Biochemist: The target is CheD from Vibrio caribbeanicus: MSKIYVPIGEYRVGNSKDVLHALLGSCVGVAILCAKKDVYGLAHCLLPSAECGQSSGDSRYVDRAIYALLDEMKLLAHEYKYANAVIAGGGNMTMPESTESNKLIGDANVREAEACLNKLGIHISHKDTLGMEGRKMIVYGLDNSCEIQMISRNSAS

The starting design is a 90-residue minibinder: MSEEEIEEIEERIEKDEYEAEKLMQELVAKMVREKGKNYTLESLRKDMQELYEKMEKAAEKLGVSKRNLEYLKAIADVVASQNFIILQLQ

In silico complex, binder last:
């Protein structure tokens, strides 16, 4: 079983032999799981939307990365119903707790991911987003599952 | 980060977005990593507010567009958050 780290601004595709993972702060992680085709993807996005006129498939942007991921997974539009998505991340680690949602890049990333997946008709089975802590997002190809672990410094329970 | 480093990045964004982004990533990553594993979320937030304020002042001085300023602040946020998480895992 190979472990595949997804760096910031990138995406990776694997199968049932693979484990995909990313560390998420204010970035959003979008996992797309399709057991029917034995294909799994994880995108690690830092910005919500590409600017018009300069778009070139730049996977740093949520709205570009989801399409690039689906293409690399070789999922056609009629196959989106076989897939499910998991969204994680979008935390606020750099701004005061009272900061308005419209000023938080993490919130914008999550909203764009939800909007894009809903527009494409891809079922979102789970979300673990926002808040103030980091997360580790792990896609287990063997199990057709996605685990999200909160990262806290001294969370002595 | 010094005012001079911030001004260099912001001068560059108008000419070379990719190079400005790379420089921001490098300097923010360094700023966070130098704090060490005992760096707290509260301290990170305070340091980032100081950085954002300096960035806003430099943008006013240099005439950087609001769009480019917000882009650079988003890059700083993402990179600082990522590196802070890395420190927590050590």
């Amino acid at each position: 079983m190979s472990k595949i780290y997804v760096p910031i601004g990138e995406y990776r595709v694997g199968n049932s032999k693979d484990v995909l993972h990313a560390l998420l702060g204010s970035c959003v992680g979008v996992a797309i799981l399709c057991a029917k085709k034995d294909v799994y993807g994880l995108a690690h996005c830092l910005l919500p939307s590409a600017e018009c006129g300069q778009s070139s498939g730049d996977s740093r942007y949520v709205d570009r990365a989801i399409y690039a991921l689906l293409d690399e997974m070789k999922l056609l539009a009629h196959e989106y119903k076989y897939a499910n998505a998991v969204i994680a991340g979008g935390g606020n680690m750099t701004m005061p707790e009272s900061t308005e949602s419209n000023k938080l890049i993490g919130d914008a990333n999550v909203r764009e991911a939800e909007a894009c997946l809903n527009k494409l008709g891809i079922h979102i089975s789970h979300k673990d987003t926002l808040g103030m802590e980091g997360r580790k997002m792990i896609v287990y190809g063997l199990d057709n599952s996605c685990e999200i672990q909160m990262i806290s410094r001294n969370s002595a329970s | 980060m010094s005012e001079e480093e911030i001004e260099e990045i912001e001068e560059r964004i108008e000419k070379d977005e990719y190079e400005a982004e790379k420089l921001m990533q490098e300097l923010v990553a360094k700023m966070v990593r130098e704090k060490g594993k005992n760096y707290t979320l509260e301290s990170l937030r305070k340091d980032m507010q100081e950085l954002y304020e300096k960035m806003e002042k430099a943008a006013e001085k240099l005439g950087v567009s609001k769009r480019n300023l917000e882009y650079l602040k988003a890059i700083a946020d993402v990179v600082a958050s990522q590196n802070f998480i890395i420190l927590q895992l050590q």

How does it sit on CheD?

Structural biologist: Every structure and binding effect here is computed, not measured. The binder mainly uses helices 3 and 4. Its Arg45, Gln49 and Tyr52, on helix 3, hydrogen-bond to the target loop around Met93 and Thr94. On helix 4, Asp77 bonds to target Ser26 and Thr94, while Ile85 and Leu89 cover a hydrophobic patch that includes target Leu23 and Ile151. This design is our first reference.

Biochemist: What does E17T+E21Y+I85W+L89Y do?

Structural biologist: It is predicted to bind much more weakly. Binder Tyr21 loses the glutamate's salt bridge to target Arg60. Trp85 reaches target Leu23 but leaves Met93 and Gly134, and Tyr89 gives up the leucine's packing on target Leu23 and Ile151. The rings may be too bulky for this patch.

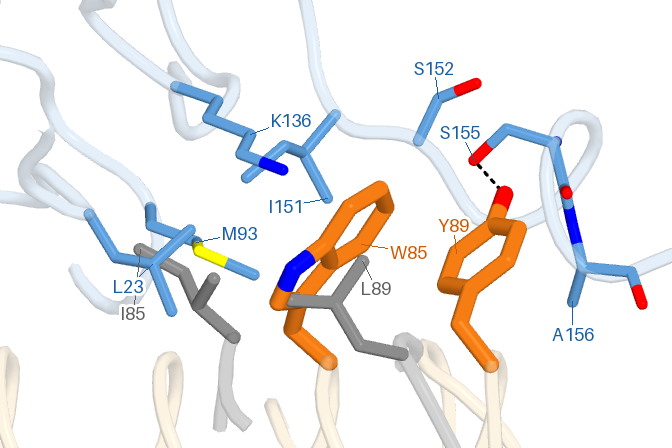
I85W and L89Y, with old side chains gray, new ones orange, and target residues including Leu23, Met93 and Ile151 blue. Here and below, any dashes link polar atoms that lie close in one sampled model; some don't hold up in repeat predictions, and the text doesn't count them.

Biochemist: And E17D+D77E+Q82H+F84A?

Structural biologist: Predicted binding is reduced. Binder Glu77 keeps the hydrogen bond to target Thr94 but not to Ser26, and His82 drops the bond to the backbone of target Leu23. Ala84 appears too short to reach CheD's Met93 as the phenylalanine does. Any of these could contribute.

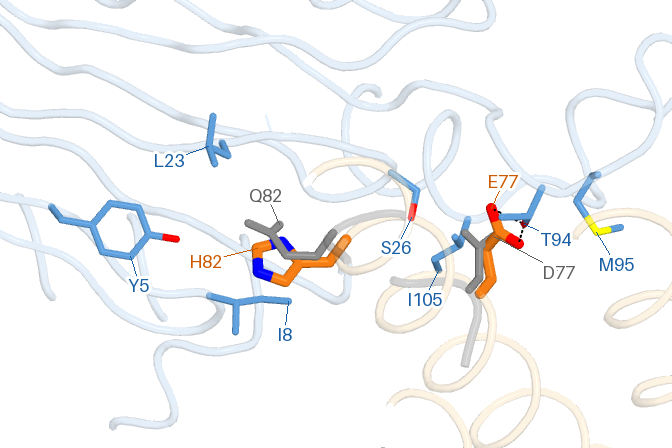
D77E and Q82H with target Ile8, Leu23, Ser26 and Thr94.

Biochemist: How does R45Y+M48T+Q49F+V78M fare?

Structural biologist: It comes out far behind in the prediction. Three substitutions replace binder residues that hold the target's Thr94 loop, and the fourth lengthens a side chain lying against target Ile8, Cys27 and Leu46. The mutant cannot be placed reliably, so its new contacts are unknown.

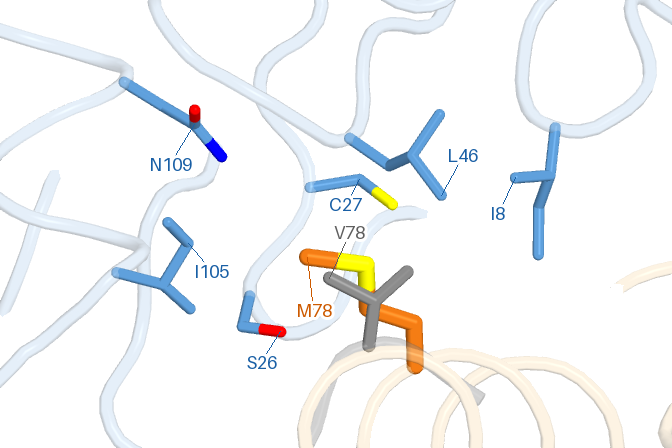
V78M with target Ile8, Cys27 and Leu46.

Biochemist: What about E17W+D77E+F84V+L89I?

Structural biologist: That is expected to reduce affinity. Binder Trp17 gains contact with target Glu51, and the binder's Val84 and Ile89 keep their predecessors' partners. Glu77 again lacks the hydrogen bond to target Ser26, perhaps because of its extra length, but the contacts offer no clear explanation.

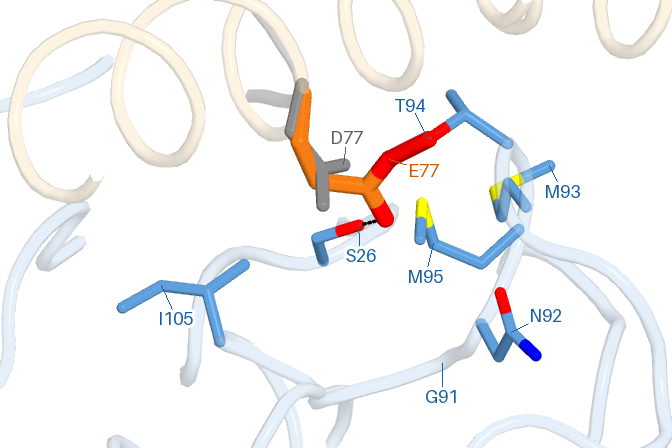
D77E with target Ser26, Thr94 and Ile105.

Biochemist: What happens with E21K+L41I+R67K?

Structural biologist: This mutant is predicted to bind more weakly. Binder Lys67 preserves the salt bridge to target Glu51, but the charge reversal at Lys21 removes the one to target Arg60. Ile41 also only grazes target Met93, where the leucine packs. Those losses are the likelier causes.

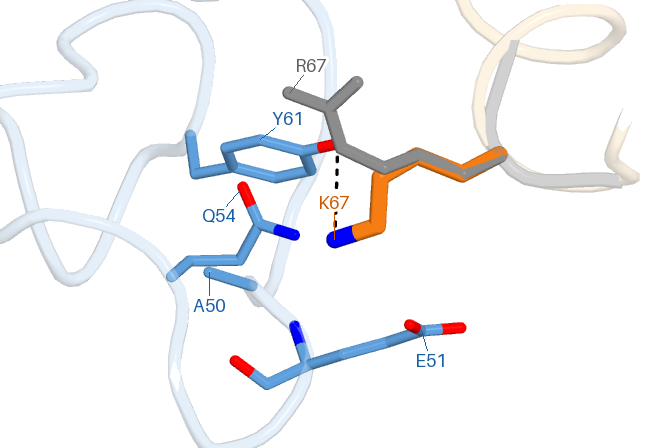
R67K near target Glu51 and Tyr61, with the old binder overlaid on the new pose.

Biochemist: And R45Y+Y52F+L89F?

Structural biologist: It is predicted to be strongly deleterious, with no trustworthy binding arrangement. Tyrosine cannot reproduce binder Arg45's bonding to the backbone of target Asn92 and Met95, and Phe52 lacks the hydroxyl that bonds to target Thr94. Both mutants carrying R45Y lack a dependable pose, which casts suspicion on it without isolating it.

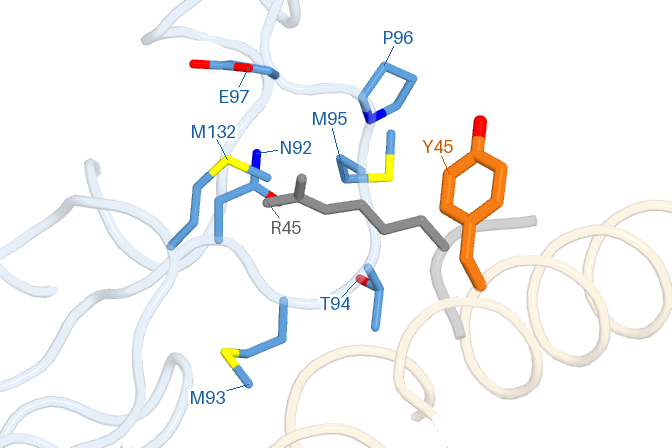
R45Y with target Asn92, Thr94, Met95 and Met132.

Biochemist: What does E42Y+V78A+Q82E give?

Structural biologist: Predicted binding is improved. Binder Glu82 trades a bond to the backbone of target Leu23 for one to Tyr5, and rests against target Ile8 and Leu23. Ala78 retains only target Ile8 of the valine's partners, while Tyr42, like the glutamate, makes no lasting contact. Binder Ile86 now meets target Leu23, so the smaller alanine may let helix 4 settle differently. This becomes the reference.

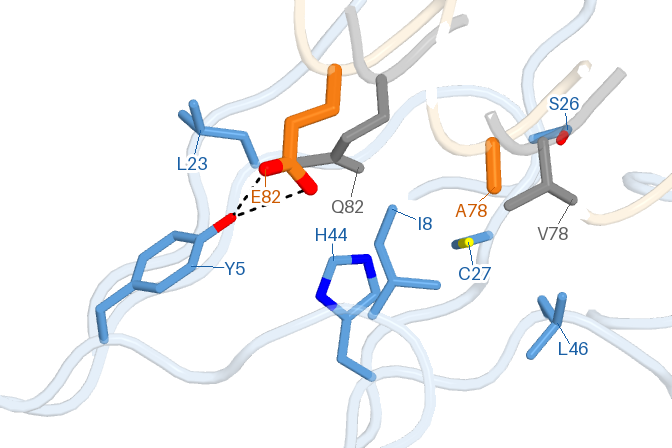
Q82E and V78A with target Tyr5, Ile8, Leu23 and Leu46.

Biochemist: From there, what about A74V+D77H+I85N?

Structural biologist: It is expected to reduce affinity sharply. Binder Val74 adds contact with target Ile105, and His77 swaps the bond to target Ser26 for one to the Met93 backbone. Asn85 bonds to the backbone of target Leu24, but puts a polar amide among CheD's Leu23, Met93 and Ile151. Burying it may cost more than the bond repays.

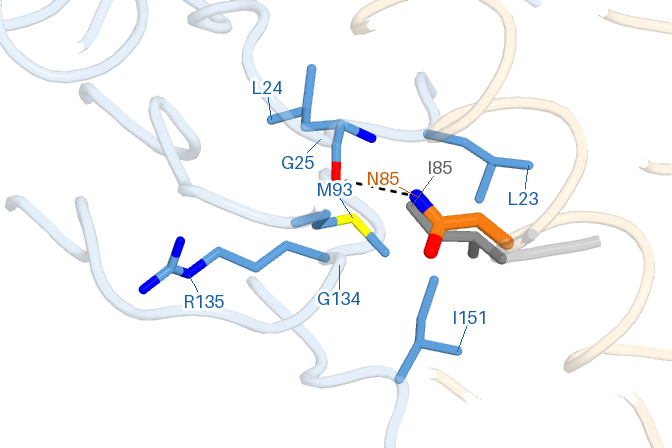
I85N with target Leu23, Leu24, Met93 and Ile151.

Biochemist: How about K37S+R45V+Y52R?

Structural biologist: It comes out behind in the prediction. Binder Val45 still touches the target's Thr94 loop, but cannot supply the arginine's hydrogen bonds to that backbone or its salt bridge to target Glu97. Arg52 bonds to the backbone of target Thr94 without the tyrosine's packing, and Ser37 loses a backbone link to target Asn154. The loop is probably held less well.

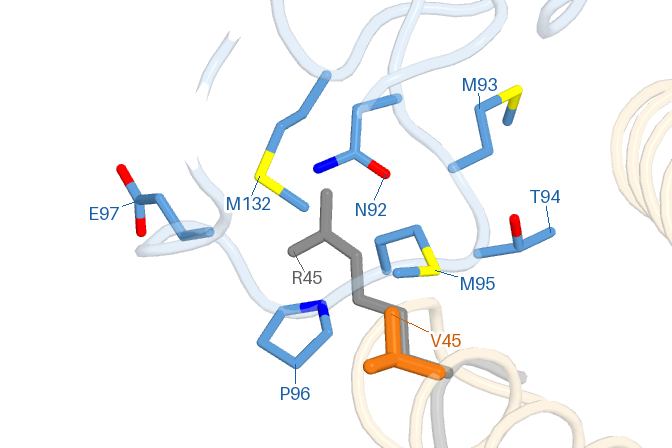
R45V with target Thr94, Met95, Pro96 and Glu97.

Biochemist: And Y71A+D77N+L87I?

Structural biologist: Predicted binding is greatly reduced. Binder Ala71 loses the tyrosine's packing on target Leu47 and Arg60, along with its hydrogen bond to the latter. Asn77 keeps the aspartate's bonds to target Ser26 and Thr94 without the charge, and binder position 87 has little contact either way. The emptied space at 71 is one plausible cause.

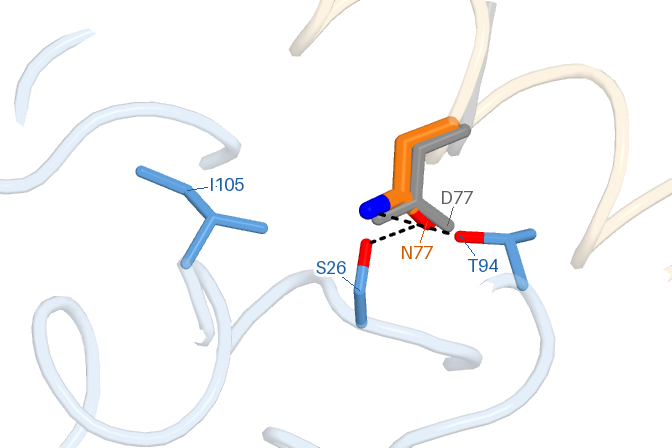
D77N with target Ser26, Thr94 and Ile105.

Biochemist: What comes of Y39W+M48L+I86A?

Structural biologist: It is predicted to bind far more weakly. Binder Leu48 still lies against target Thr94, but neighbouring Tyr52 loses its hold on that threonine. Ala86 scarcely reaches target Leu23, and Trp39 loses a faint contact with target Asn154. The branched leucine may disturb its neighbour, though the lost packing at 86 could matter too.

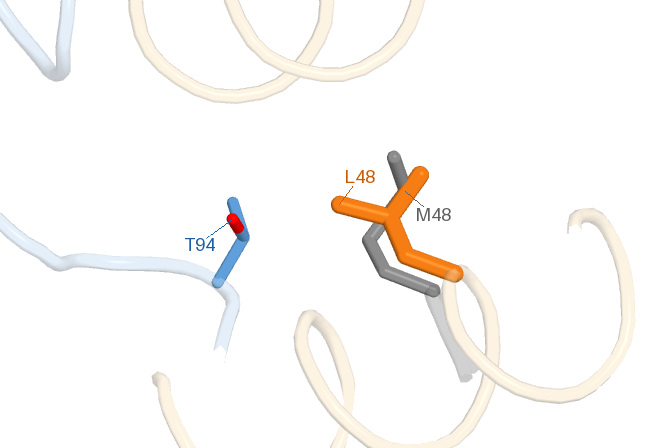
M48L with target Thr94.

Biochemist: What about L41Q+Y71I+D77T?

Structural biologist: That is expected to enhance affinity. Where binder Leu41 simply touches target Met93, Gln41 hydrogen-bonds to the backbone of target Met93 and Met132. Ile71 only brushes target Leu47 and Tyr61, and Thr77 rests on target Thr94 without the aspartate's bonds. The old hydrogen bonds at 71 and 77 are thus dispensable here, perhaps because the glutamine compensates. All three substitutions enter the reference.

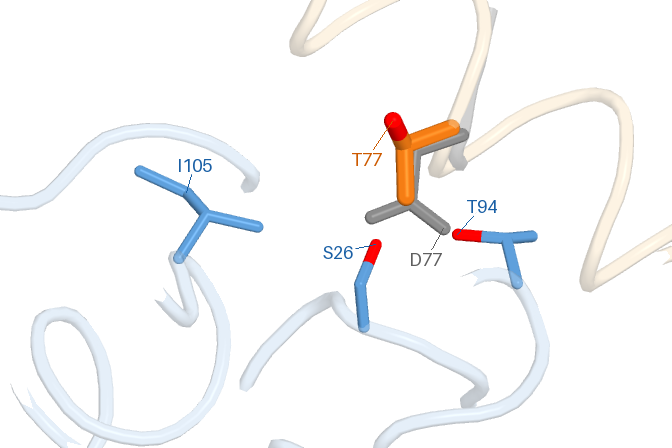
D77T with target Ser26, Thr94 and Ile105.

Biochemist: How does L44I+E82R+I85V+L89T compare?

Structural biologist: It is predicted to be deleterious. Binder Arg82 still bonds to target Tyr5, and Val85 keeps the isoleucine's partners. However, Ile44 leaves target Thr94, Thr89 leaves target Leu23, and binder Arg67 loses its salt bridge to target Glu51. Thinner coverage of the hydrophobic patch may contribute.

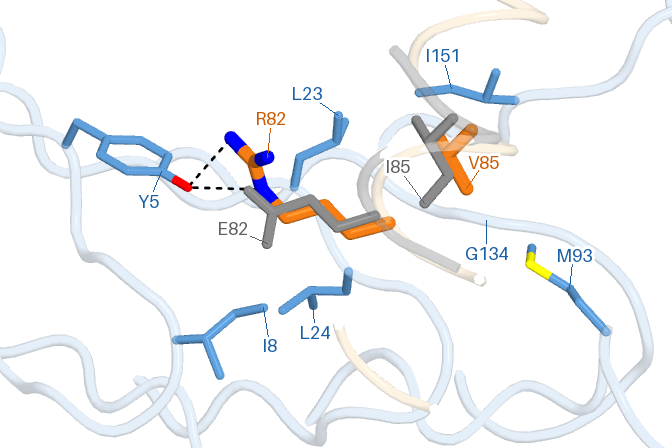
I85V and E82R with target Tyr5, Leu23, Met93 and Ile151.

Biochemist: And Y42A+R67D+Q88A?

Structural biologist: Predicted binding is essentially unchanged, so the reference stays. Binder Asp67 replaces the salt bridge to target Glu51 with a nearby like charge, suggesting that this bridge contributes little. Ala88 touches target Arg153 instead of Ile151, and binder position 42 remains out of steady contact.

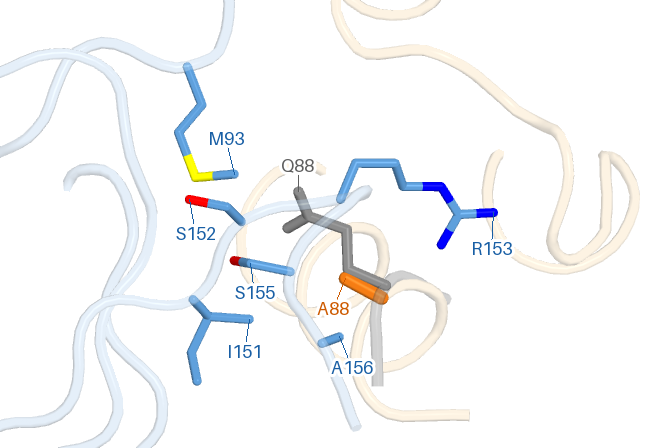
Q88A with target Ile151 and Arg153.

Biochemist: What does Y42K+L69Y+E70Y+I75T do?

Structural biologist: It is predicted to bind more tightly. Binder Tyr70 lies against target Leu47 and Ile105, where the glutamate has no stable partner, and Lys42 reaches target Ser157. Tyr69 stays off the interface, and Thr75 largely withdraws from target Leu46. Covering hydrophobic surface with the ring at 70 is a plausible source of the gain, though not an isolated one. All four join the reference.

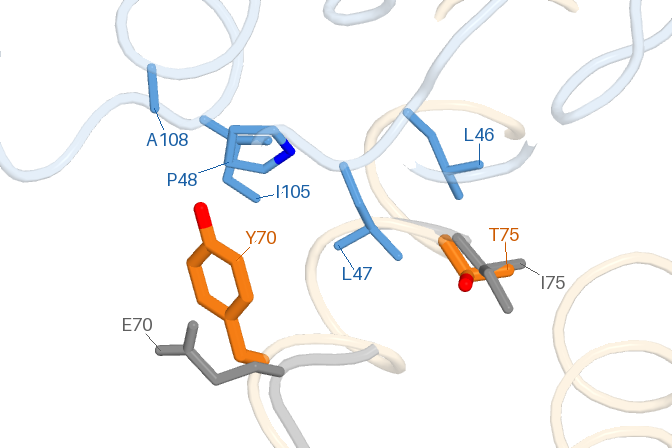
E70Y and I75T with target Leu46, Leu47 and Ile105.

Biochemist: And R67L+E82Q+F84D?

Structural biologist: It comes out far behind in the prediction, and the binder sits differently. Its Leu67 loses the salt bridge to target Glu51, Gln82 loses target Tyr5, Ile8 and Leu23, and Asp84 loses target Met93 and Asn154. A carboxylate probably suits the methionine surface poorly, but the shifted pose blurs individual effects.

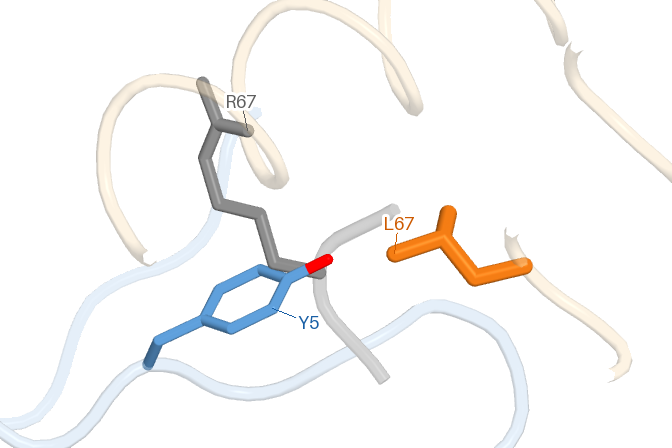
R67L near target Tyr5, with the old binder overlaid on the new pose.

Biochemist: Which design is best overall?

Structural biologist: The one carrying L41Q+E42K+L69Y+E70Y+Y71I+I75T+D77T+V78A+Q82E, which is predicted to bind much more tightly than the start, with a confidently modelled interface. Its sequence is: MSEEEIEEIEERIEKDEYEAEKLMQELVAKMVREKGKNYTQKSLRKDMQELYEKMEKAAEKLGVSKRNYYILKATATAVASENFIILQLQ

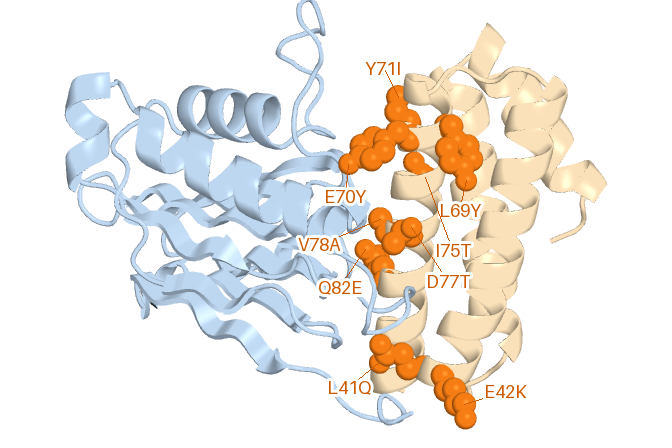
The whole final complex, with the target pale blue, the binder pale orange and side chains that differ from the start as orange spheres.

Biochemist: So what does CheD want from a binder?

Structural biologist: The substitutions come in groups, so individual preferences are inferences. Along the target's Met93 and Thr94 loop, the predictions favor hydrogen-bonding side chains on binder helix 3, namely Gln41, Arg45, Gln49 and Tyr52, with Met48 packed alongside. On helix 4 they favor hydrophobic Phe84, Ile85, Ile86 and Leu89 over target Leu23, Met93 and Ile151. They also favor a small residue at binder position 78, Glu82 facing target Tyr5, and an aromatic ring at 70 against target Leu47 and Ile105.

The salt bridge from binder Arg67 looks optional, as do the hydrogen bonds at 71 and 77 when Gln41 is present. The predictions argue against tyrosine or valine at binder position 45, giving up Glu21's pairing with target Arg60, and making the hydrophobic cluster on helix 4 smaller, more polar or much bulkier.